The target is a C-type cytochrome from Betaproteobacteria.

Target sequence: MKFAMFAAGACGLVFTGVQAEEEAKAGIDIRRYPANTPRIEKDEALKLKGNWRTGQKYYAAYCEPCHLSSGAGNRDGSIAQLAGQHQTVLIKQLADIRSGVRYNPTMYPFARKLPGPQAVADVAAYVGTLCFPLDSGKYQGADAARQVAEGKQLYEYKCAKCHQPSGEGSKDALYPVLAGQHYKYLLRQMTEVRDGKRNDVPGEMFEAIKSYDDAQLVAVAAYQASLKTPRSLMCRTPTDKARM

Starting minibinder sequence: SMTEEEAEKELEKLMKQAREFVKQGNKEAYQRVLIAALKLAQSMDDPEMGERIAERFFEIKKEAEEQ

Folding the sequences together gives this model.
């Protein structure tokens, strides 16, 4: 079905049934998670100054069982690496899961335990103290060099404008760091965005990858995972290294 | 497909493994078991099972810290 027309109050837009169907696919599947936070929590949390000491307590209780004390997650890509990610992106993504904007039934029961936007900011501040891990999951196929080379061409053409050539993203635009993230996590996230299962991303990201077939997503994910830790995100002191 | 009864048996097995791995301090194995349990709940389309899994894992961790 297509969005052939829109109806929006005084704005004069007319929406079709295709609009309704695609909104149902927008990753809002909170019908069975009744105590969701309002969508404005992201905006509230982004304005707050996080307390990393309080955030450490929340992280140990609700995040560490899956993401580990290092923030490295799991090399098989089932659990994202959090260490090295922009605090603003962590706040945005955590709030999106808590509100149901981003469908994630695995993480939702843990994320909802945080008592409010200050706790979201606190946990993101704590994760911000963790050093970028040096050992993330890579593409393991025998054709890895070919995949990385093909992925580089696709990345430079469609992705680098927003996520930068280095894969460092943008804290202000809320574009995640992609460099050195687990390959299988990157592949899964792009696949979910392309297939309409994840709609918490800018429309430009969807437009960039919506026409990619599975092989192209594999190649792009392989390249992103191969990118070295951006210099701007490296730890600056020996104590920072101890958290790697 | 798996029945509710089969799923509950598998969940109990996973919870038993989780208790053992927490006692061992094996965070990586504990993580794998937690993820397996949550994937089971997802395959059953049962978000209440997901909530129960989270609560049980918090309890297991708390019990081990008190030992």
């Amino acid at each position: 079905m297509k969005f052939a027309m829109f109806a929006a109050g005084a704005c004069g837009l007319v929406f079709t049934g295709v609009q309704a169907e695609e909104e149902a696919k927008a990753g809002i599947d909170i019908r069975r998670y009744p105590a969701n936070t309002p969508r404005i929590e992201k905006d509230e949390a982004l304005k707050l100054k996080g307390n990393w000491r309080t955030g450490q307590k929340y992280y140990a209780a609700y995040c560490e069982p899956c993401h580990l004390s290092s923030g490295a997650g799991n090399r098989d890509g089932s659990i994202a690496q959090l260490a090295g990610q922009h605090q603003t992106v962590l706040i945005k993504q955590l709030a999106d899961i808590r509100s149901g904007v981003r469908y994630n039934p695995t993480m939702y029961p843990f994320a909802r335990k945080l008592p409010g936007p200050q706790a979201v900011a606190d946990v993101a501040a704590y994760v911000g103290t963790l050093c970028f891990p040096l050992d993330s999951g890579k593409y393991q196929g025998a054709d890895a060099a070919r995949q990385v080379a093909e992925g580089k061409q696709l990345y430079e053409y469609k992705c680098a404008k927003c996520h930068q050539p280095s894969g460092e993203g943008s804290k202000d635009a809320l574009y995640p760091v992609l460099a050195g993230q687990h390959y299988k996590y990157l592949l899964r996230q792009m696949t979910e965005v392309r297939d309409g299962k994840r709609n918490d991303v800018p429309g430009e990201m969807f437009e960039a990858i919506k026409s990619y077939d599975d092989a192209q997503l594999v190649a792009v994910a392989a390249y992103q995972a191969s990118l070295k830790t951006p210099r701007s995100l490296m730890c600056r002191t020996p104590t920072d290294k101890a958290r790697m | 497909s798996m029945t509710e009864e089969e799923a509950e048996k598998e969940l109990e097995k996973l919870m038993k493994q989780a208790r053992e791995f927490v006692k061992q301090g094996n965070k990586e194995a504990y993580q794998r078991v937690l993820i397996a349990a949550l994937k089971l709940a997802q395959s059953m389309d049962d978000p209440e099972m997901g909530e129960r899994i989270a609560e049980r894992f918090f309890e297991i961790k708390k019990e081990a810290e008190e030992q």

All structures and binding outcomes here are computer predictions, not measurements.

## Mutant 1

Do Q31R and L38A undermine what the starting design, our first baseline, does well?

Result: Yes, predicted binding weakens. In binder helix 2, Arg31 gains a hydrogen bond to the backbone of target Cys66, but Ala38 gives up leucine's packing against target Thr106 and Phe110. Binder Lys27 also loses its salt bridge to target Glu64. These losses probably outweigh the gain.

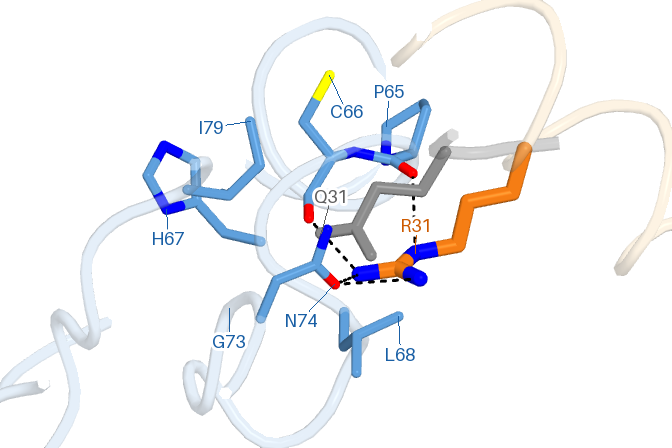
Q31R near target Pro65, Cys66 and Leu68, with the old side chain gray, the new one orange and target residues blue. Only one of the repeated predictions is pictured each time, with dashes for its possible hydrogen bonds; only those that persist from model to model count as bonds in the text.

## Mutant 2

Would a mutant with Q31H and Q42E bind better or worse than the baseline?

Result: Better; predicted binding improves, and this becomes the baseline. Binder His31 rests against target Pro65, which glutamine only grazed, while position 42 still just brushes target Thr106. The contacts point to histidine, though neither mutation is tested alone.

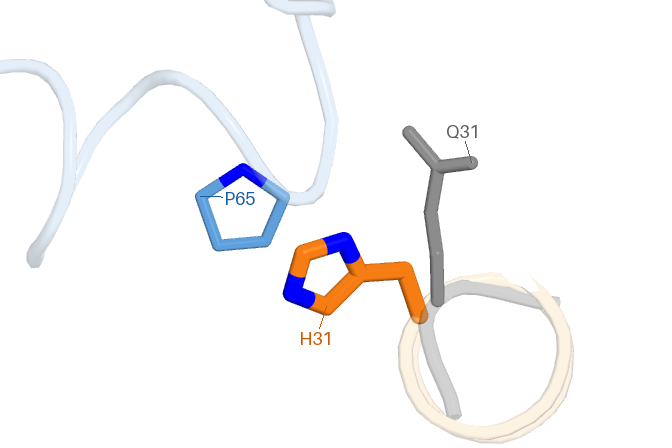
Q31H beside target Pro65, with the old binder overlaid on the new pose.

## Mutant 3

Suppose you introduce L38R and P47V. What happens to binding?

Result: Predicted binding falls sharply, with no reliable placement of the binder. Arginine puts a charge where binder Leu38 met target Thr106 and Phe110, probably a poor match. Valine replaces the proline that lay against target Arg32, Tyr33 and Pro105.

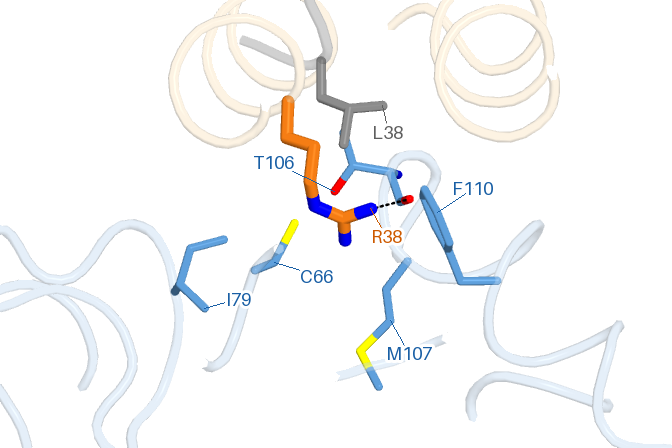
L38R with target Cys66, Thr106 and Phe110.

## Mutant 4

Do G50L, E51Q and K61R, all in helix 3, undermine the baseline?

Result: No, the mutant is predicted to keep pace, and the baseline stays. Binder Leu50 reaches target Pro105 and Thr106, and binder Arg61 hydrogen-bonds to the backbone of target Ala60. Position 51 remains marginal. Losses elsewhere, including binder Leu34 against target Phe110, may cancel the gains.

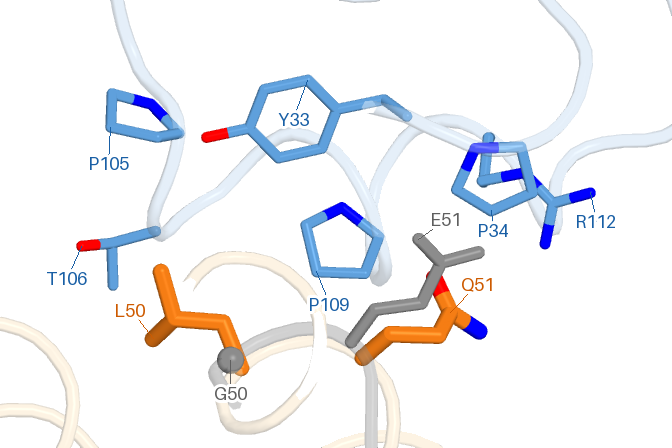
E51Q and G50L with target Pro105, Thr106, Pro109 and Arg112.

## Mutant 5

Is binding better or worse with L38M and K61Y?

Result: Far worse in the prediction, which finds no convincing complex. Flexible methionine may fit target Thr106 and Phe110 less well than leucine, or tyrosine may be too bulky near target Ala60 and Ala61.

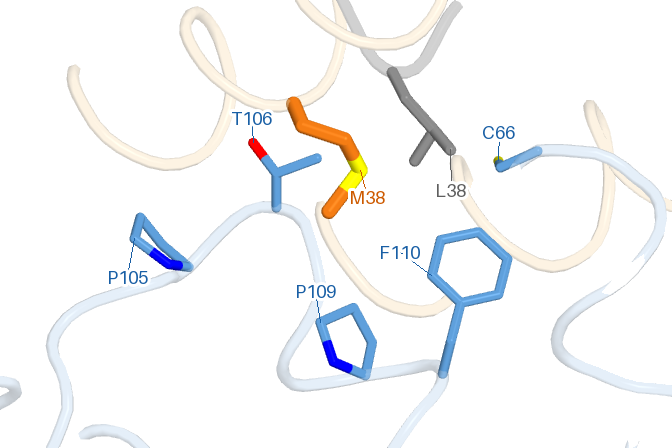
L38M with target Thr106, Pro109 and Phe110.

## Mutant 6

What happens if you make K39L and F58L?

Result: Predicted binding decreases greatly, and the binder shifts. Its Leu39 cannot keep lysine's salt bridge to target Asp76. Its Leu58 still meets target Tyr62 and Phe110 but, unlike the larger phenylalanine, misses target Lys113. Either loss could matter.

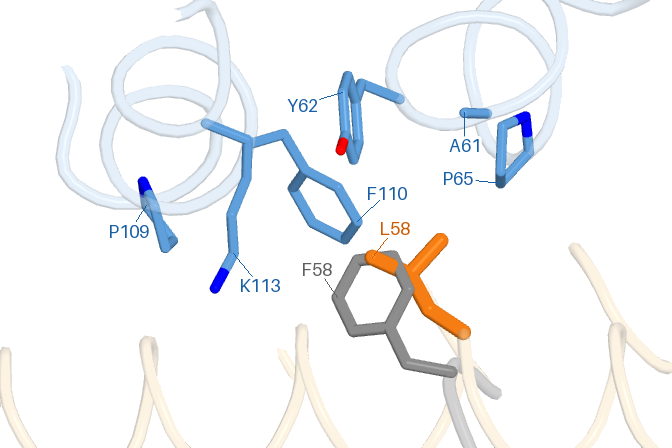
F58L with target Tyr62, Phe110 and Lys113.

## Mutant 7

Do I35W and F58M undercut the baseline's strengths?

Result: Yes, modelled binding is weaker. Binder position 35 trades target Cys66 for Ser78, Ile79 and Thr106, while binder Met58 loses target Phe110. The binder shifts, perhaps to accommodate tryptophan, and its Lys39 parts from target Asp76.

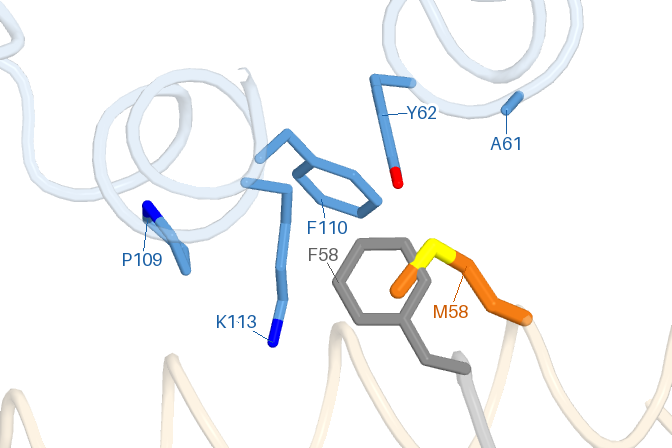
F58M with target Tyr62, Phe110 and Lys113.

## Mutant 8

If you ordered the mutant with D45N, D46N and E51Q, should you expect better or worse binding?

Result: Worse; predicted binding drops. In the binder's loop, Asp45 only skimmed target Tyr103 and Asp46 had no lasting contact; binder Glu51 was also peripheral. None of the replacements holds a contact. These small changes explain little, though removing three negative charges may weaken attraction to the target's nearby arginines.

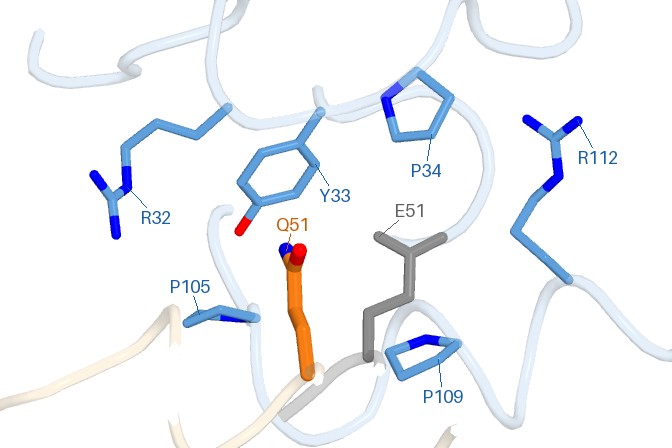
E51Q with target Tyr33, Pro109 and Arg112.

## Mutant 9

How does binding respond to D45W and K61F?

Result: It decreases steeply in the prediction. Binder Trp45 lies against target Arg32 and binder Phe61 against target Pro65, where the old residues made only glancing contacts. However, the binder docks differently, so these are not simple additions to the existing interface.

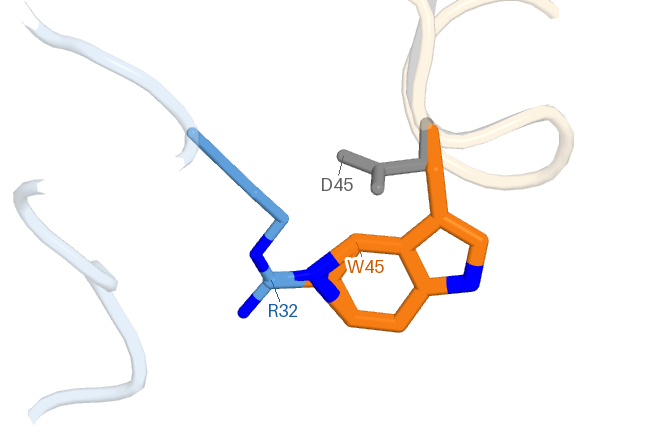
D45W beside target Arg32, with the old binder overlaid on the new pose.

## Mutant 10

Do H31K and K61E undermine the baseline?

Result: Yes, predicted binding suffers severely, and no dependable pose emerges. Binder Lys31 removes the ring that rested on target Pro65. Binder Glu61 reverses the charge near target Ala60 and Ala61, whose backbone oxygens probably prefer a hydrogen-bond donor.

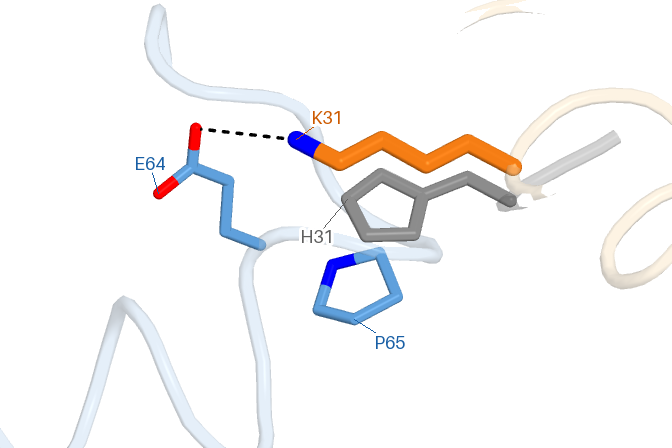
H31K with target Glu64 and Pro65.

## Mutant 11

Does a mutant carrying Y30I and K61R bind better or worse?

Result: Far better, by prediction, and it becomes the baseline. Where lysine hardly reached, binder Arg61 lies against target Ala61 and hydrogen-bonds to its backbone. Binder His31 gains hydrogen bonds to the backbone of target Pro65 and Cys66. Binder position 30 has no stable target contact before or after, but since K61R brought no net gain in mutant 4, Ile30 may help indirectly.

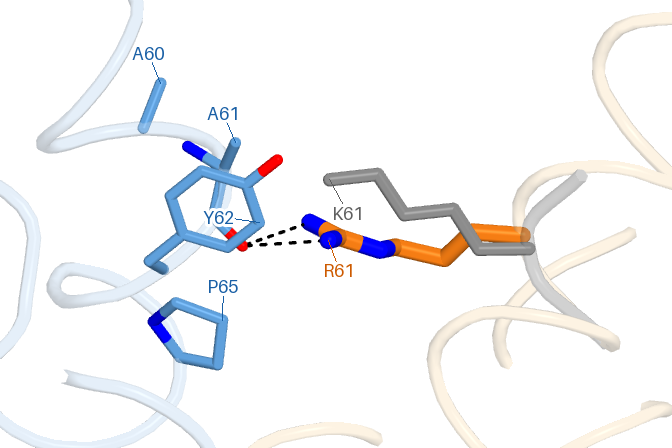
K61R with target Ala60, Ala61 and Tyr62.

## Mutant 12

Suppose you add L34F, P47F and F58L. What happens?

Result: Predicted binding falls a long way. Binder Phe47 gains target Tyr33, but binder Phe34 loses target Pro65, and binder Leu58 loses target Tyr62 and Lys113. Salt bridges to target Glu64 and Asp76 also disappear. Staying hydrophobic seems insufficient when the shapes change.

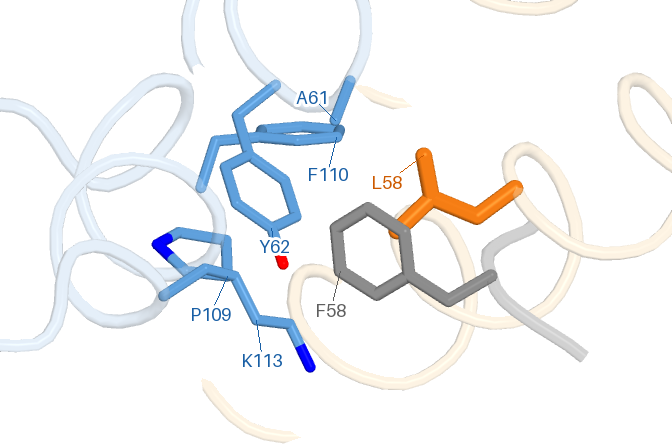
F58L with target Tyr62, Pro109, Phe110 and Lys113.

## Mutant 13

Do R19K, A41G and G50L undermine what the baseline does well?

Result: No, they build on it, improving predicted binding and setting a new baseline. Binder Leu50 covers target Pro105 and Thr106, where glycine offered no side chain, and binder Glu42 settles against target Thr106. Binder positions 19 and 41 stay off the target, so leucine is the likeliest contributor, although it brought no net gain in mutant 4.

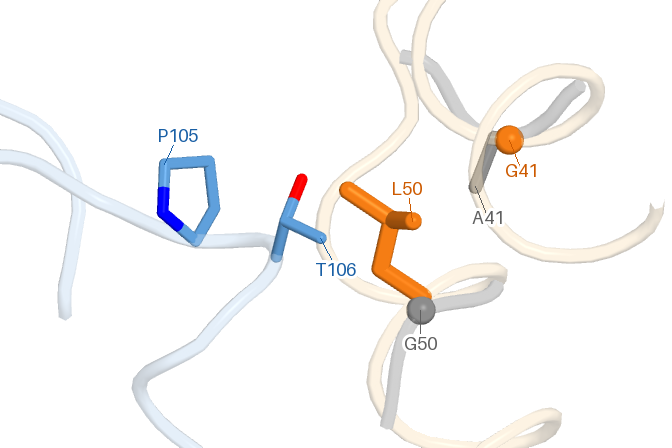
G50L and A41G with target Pro105 and Thr106.

## Mutant 14

Would L34M with A54I bind better or worse?

Result: Much worse; computed binding drops heavily. Binder Met34 loses leucine's hold on target Pro65, Cys66 and Phe110. Binder Ile54 still meets target Pro109 and Phe110, as alanine did, but its extra bulk may push neighbouring surfaces apart.

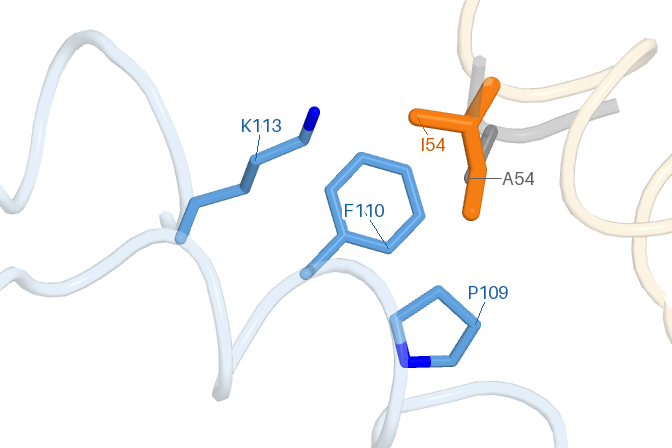
A54I with target Pro109, Phe110 and Lys113.

## Mutant 15

What happens to binding with H31L, A54W and F58I?

Result: It is predicted to plunge, leaving no trustworthy pose. Binder Leu31 cannot reproduce histidine's side-chain hydrogen bonding around target Pro65, Cys66 and Asn74. Binder Trp54 may crowd target Pro109 and Phe110, and binder Ile58 removes the ring beside target Tyr62. Their effects cannot be separated.

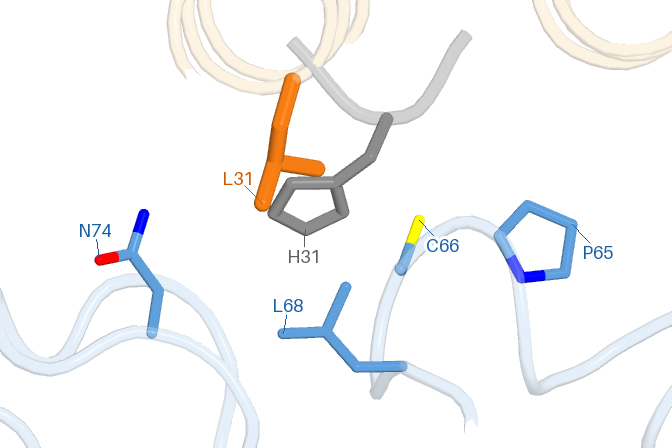
H31L with target Pro65, Cys66, Leu68 and Asn74.

## Mutant 16

Do L34K and F57L compromise the baseline?

Result: Yes, predicted binding is far weaker, and the binder's placement is uncertain. Its Lys34 brings charge to the nonpolar patch of target Pro65, Cys66 and Phe110, which is probably costly. Its Leu57 replaces a ring that leaned on target Pro65.

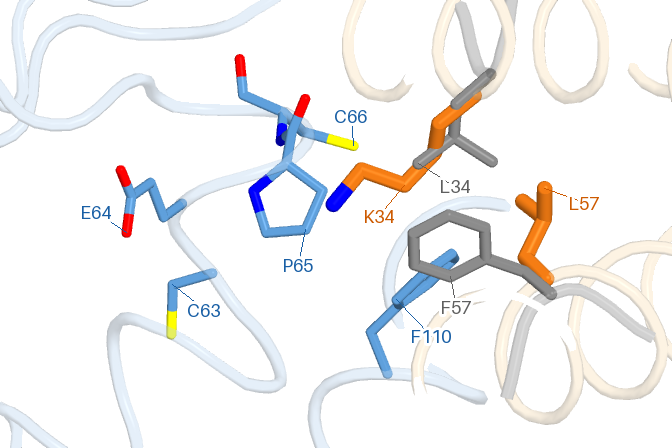
L34K and F57L near target Pro65, Cys66 and Phe110, with the mutant overlaid on the earlier pose.

## Mutant 17

Is binding better or worse with A18L and R61K?

Result: Neither; predicted binding is about the same, and the baseline stays. Binder position 18, in helix 1, stays off the target. Binder Lys61 keeps the hydrogen bond to the backbone of target Ala61, suggesting that arginine is not essential.

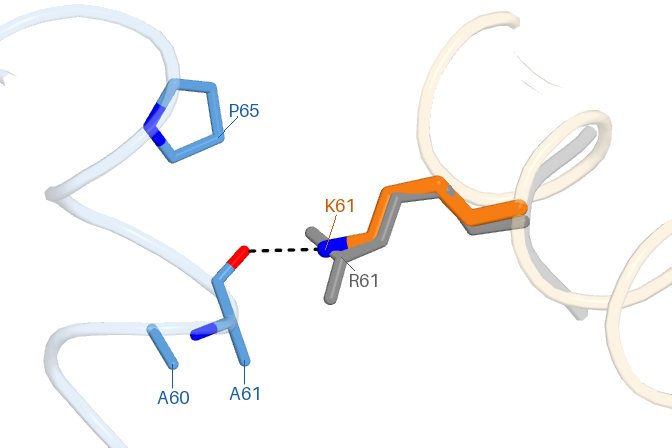
R61K with target Ala60, Ala61 and Pro65.

## Mutant 18

What happens if you combine E51Q and R61K?

Result: Predicted binding stays put, as does the baseline. Binder Gln51 exchanges a salt bridge with target Arg112 for packing against target Pro109, and binder Lys61 again bonds to target Ala61. That salt bridge appears dispensable.

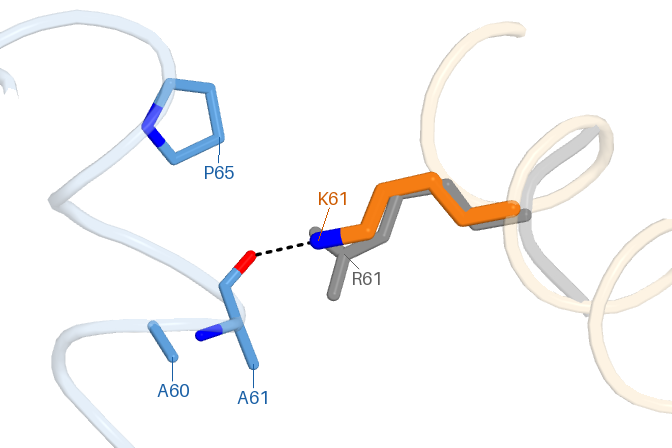
R61K beside target Ala60, Ala61 and Pro65.

## What the predictions favor

The best design is mutant 13, predicted to bind far better than the start. It carries R19K, Y30I, Q31H, A41G, Q42E, G50L and K61R.

Final sequence: SMTEEEAEKELEKLMKQAKEFVKQGNKEAIHRVLIAALKLGESMDDPEMLERIAERFFEIRKEAEEQ

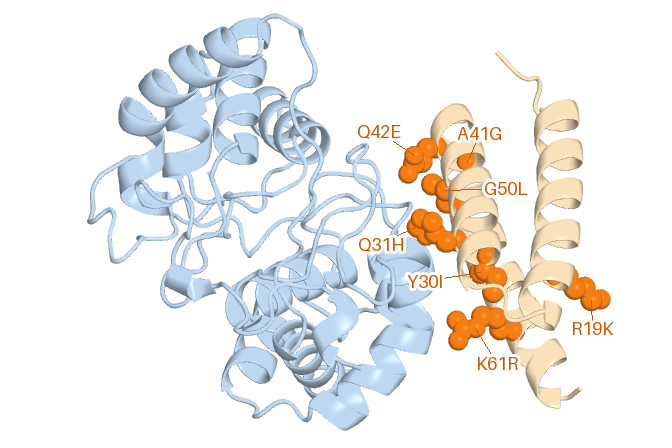
The final complex, with the target pale blue, the binder pale orange and side chains that differ from the start as orange spheres.

The predictions favor a closely fitted nonpolar face on binder helices 2 and 3. Binder Leu34, Leu38, small Ala54 and aromatic Phe58 surround target Phe110. Binder Ile35 and Phe57 extend this face toward target Cys66 and Pro65, while binder Pro47 and Leu50 cover target Pro105.

Around it, they favor hydrogen-bond donors facing the target's backbone: histidine at binder position 31, and arginine or lysine at 61. Binder Lys27 and Lys39 pair with target Glu64 and Asp76, binder Glu55 with target Arg112 and Lys113, and binder Glu42 hydrogen-bonds to target Thr106. Binder Ile30 is worth keeping despite its unexplained role, while position 51 tolerates glutamine.

Because the mutations come in groups, the warnings are inferences. On the binder, the predictions discourage charging or reshaping Leu34 and Leu38, enlarging Ala54, removing the Phe58 ring, neutralizing the acidic loop, and placing aromatic or acidic side chains at position 61.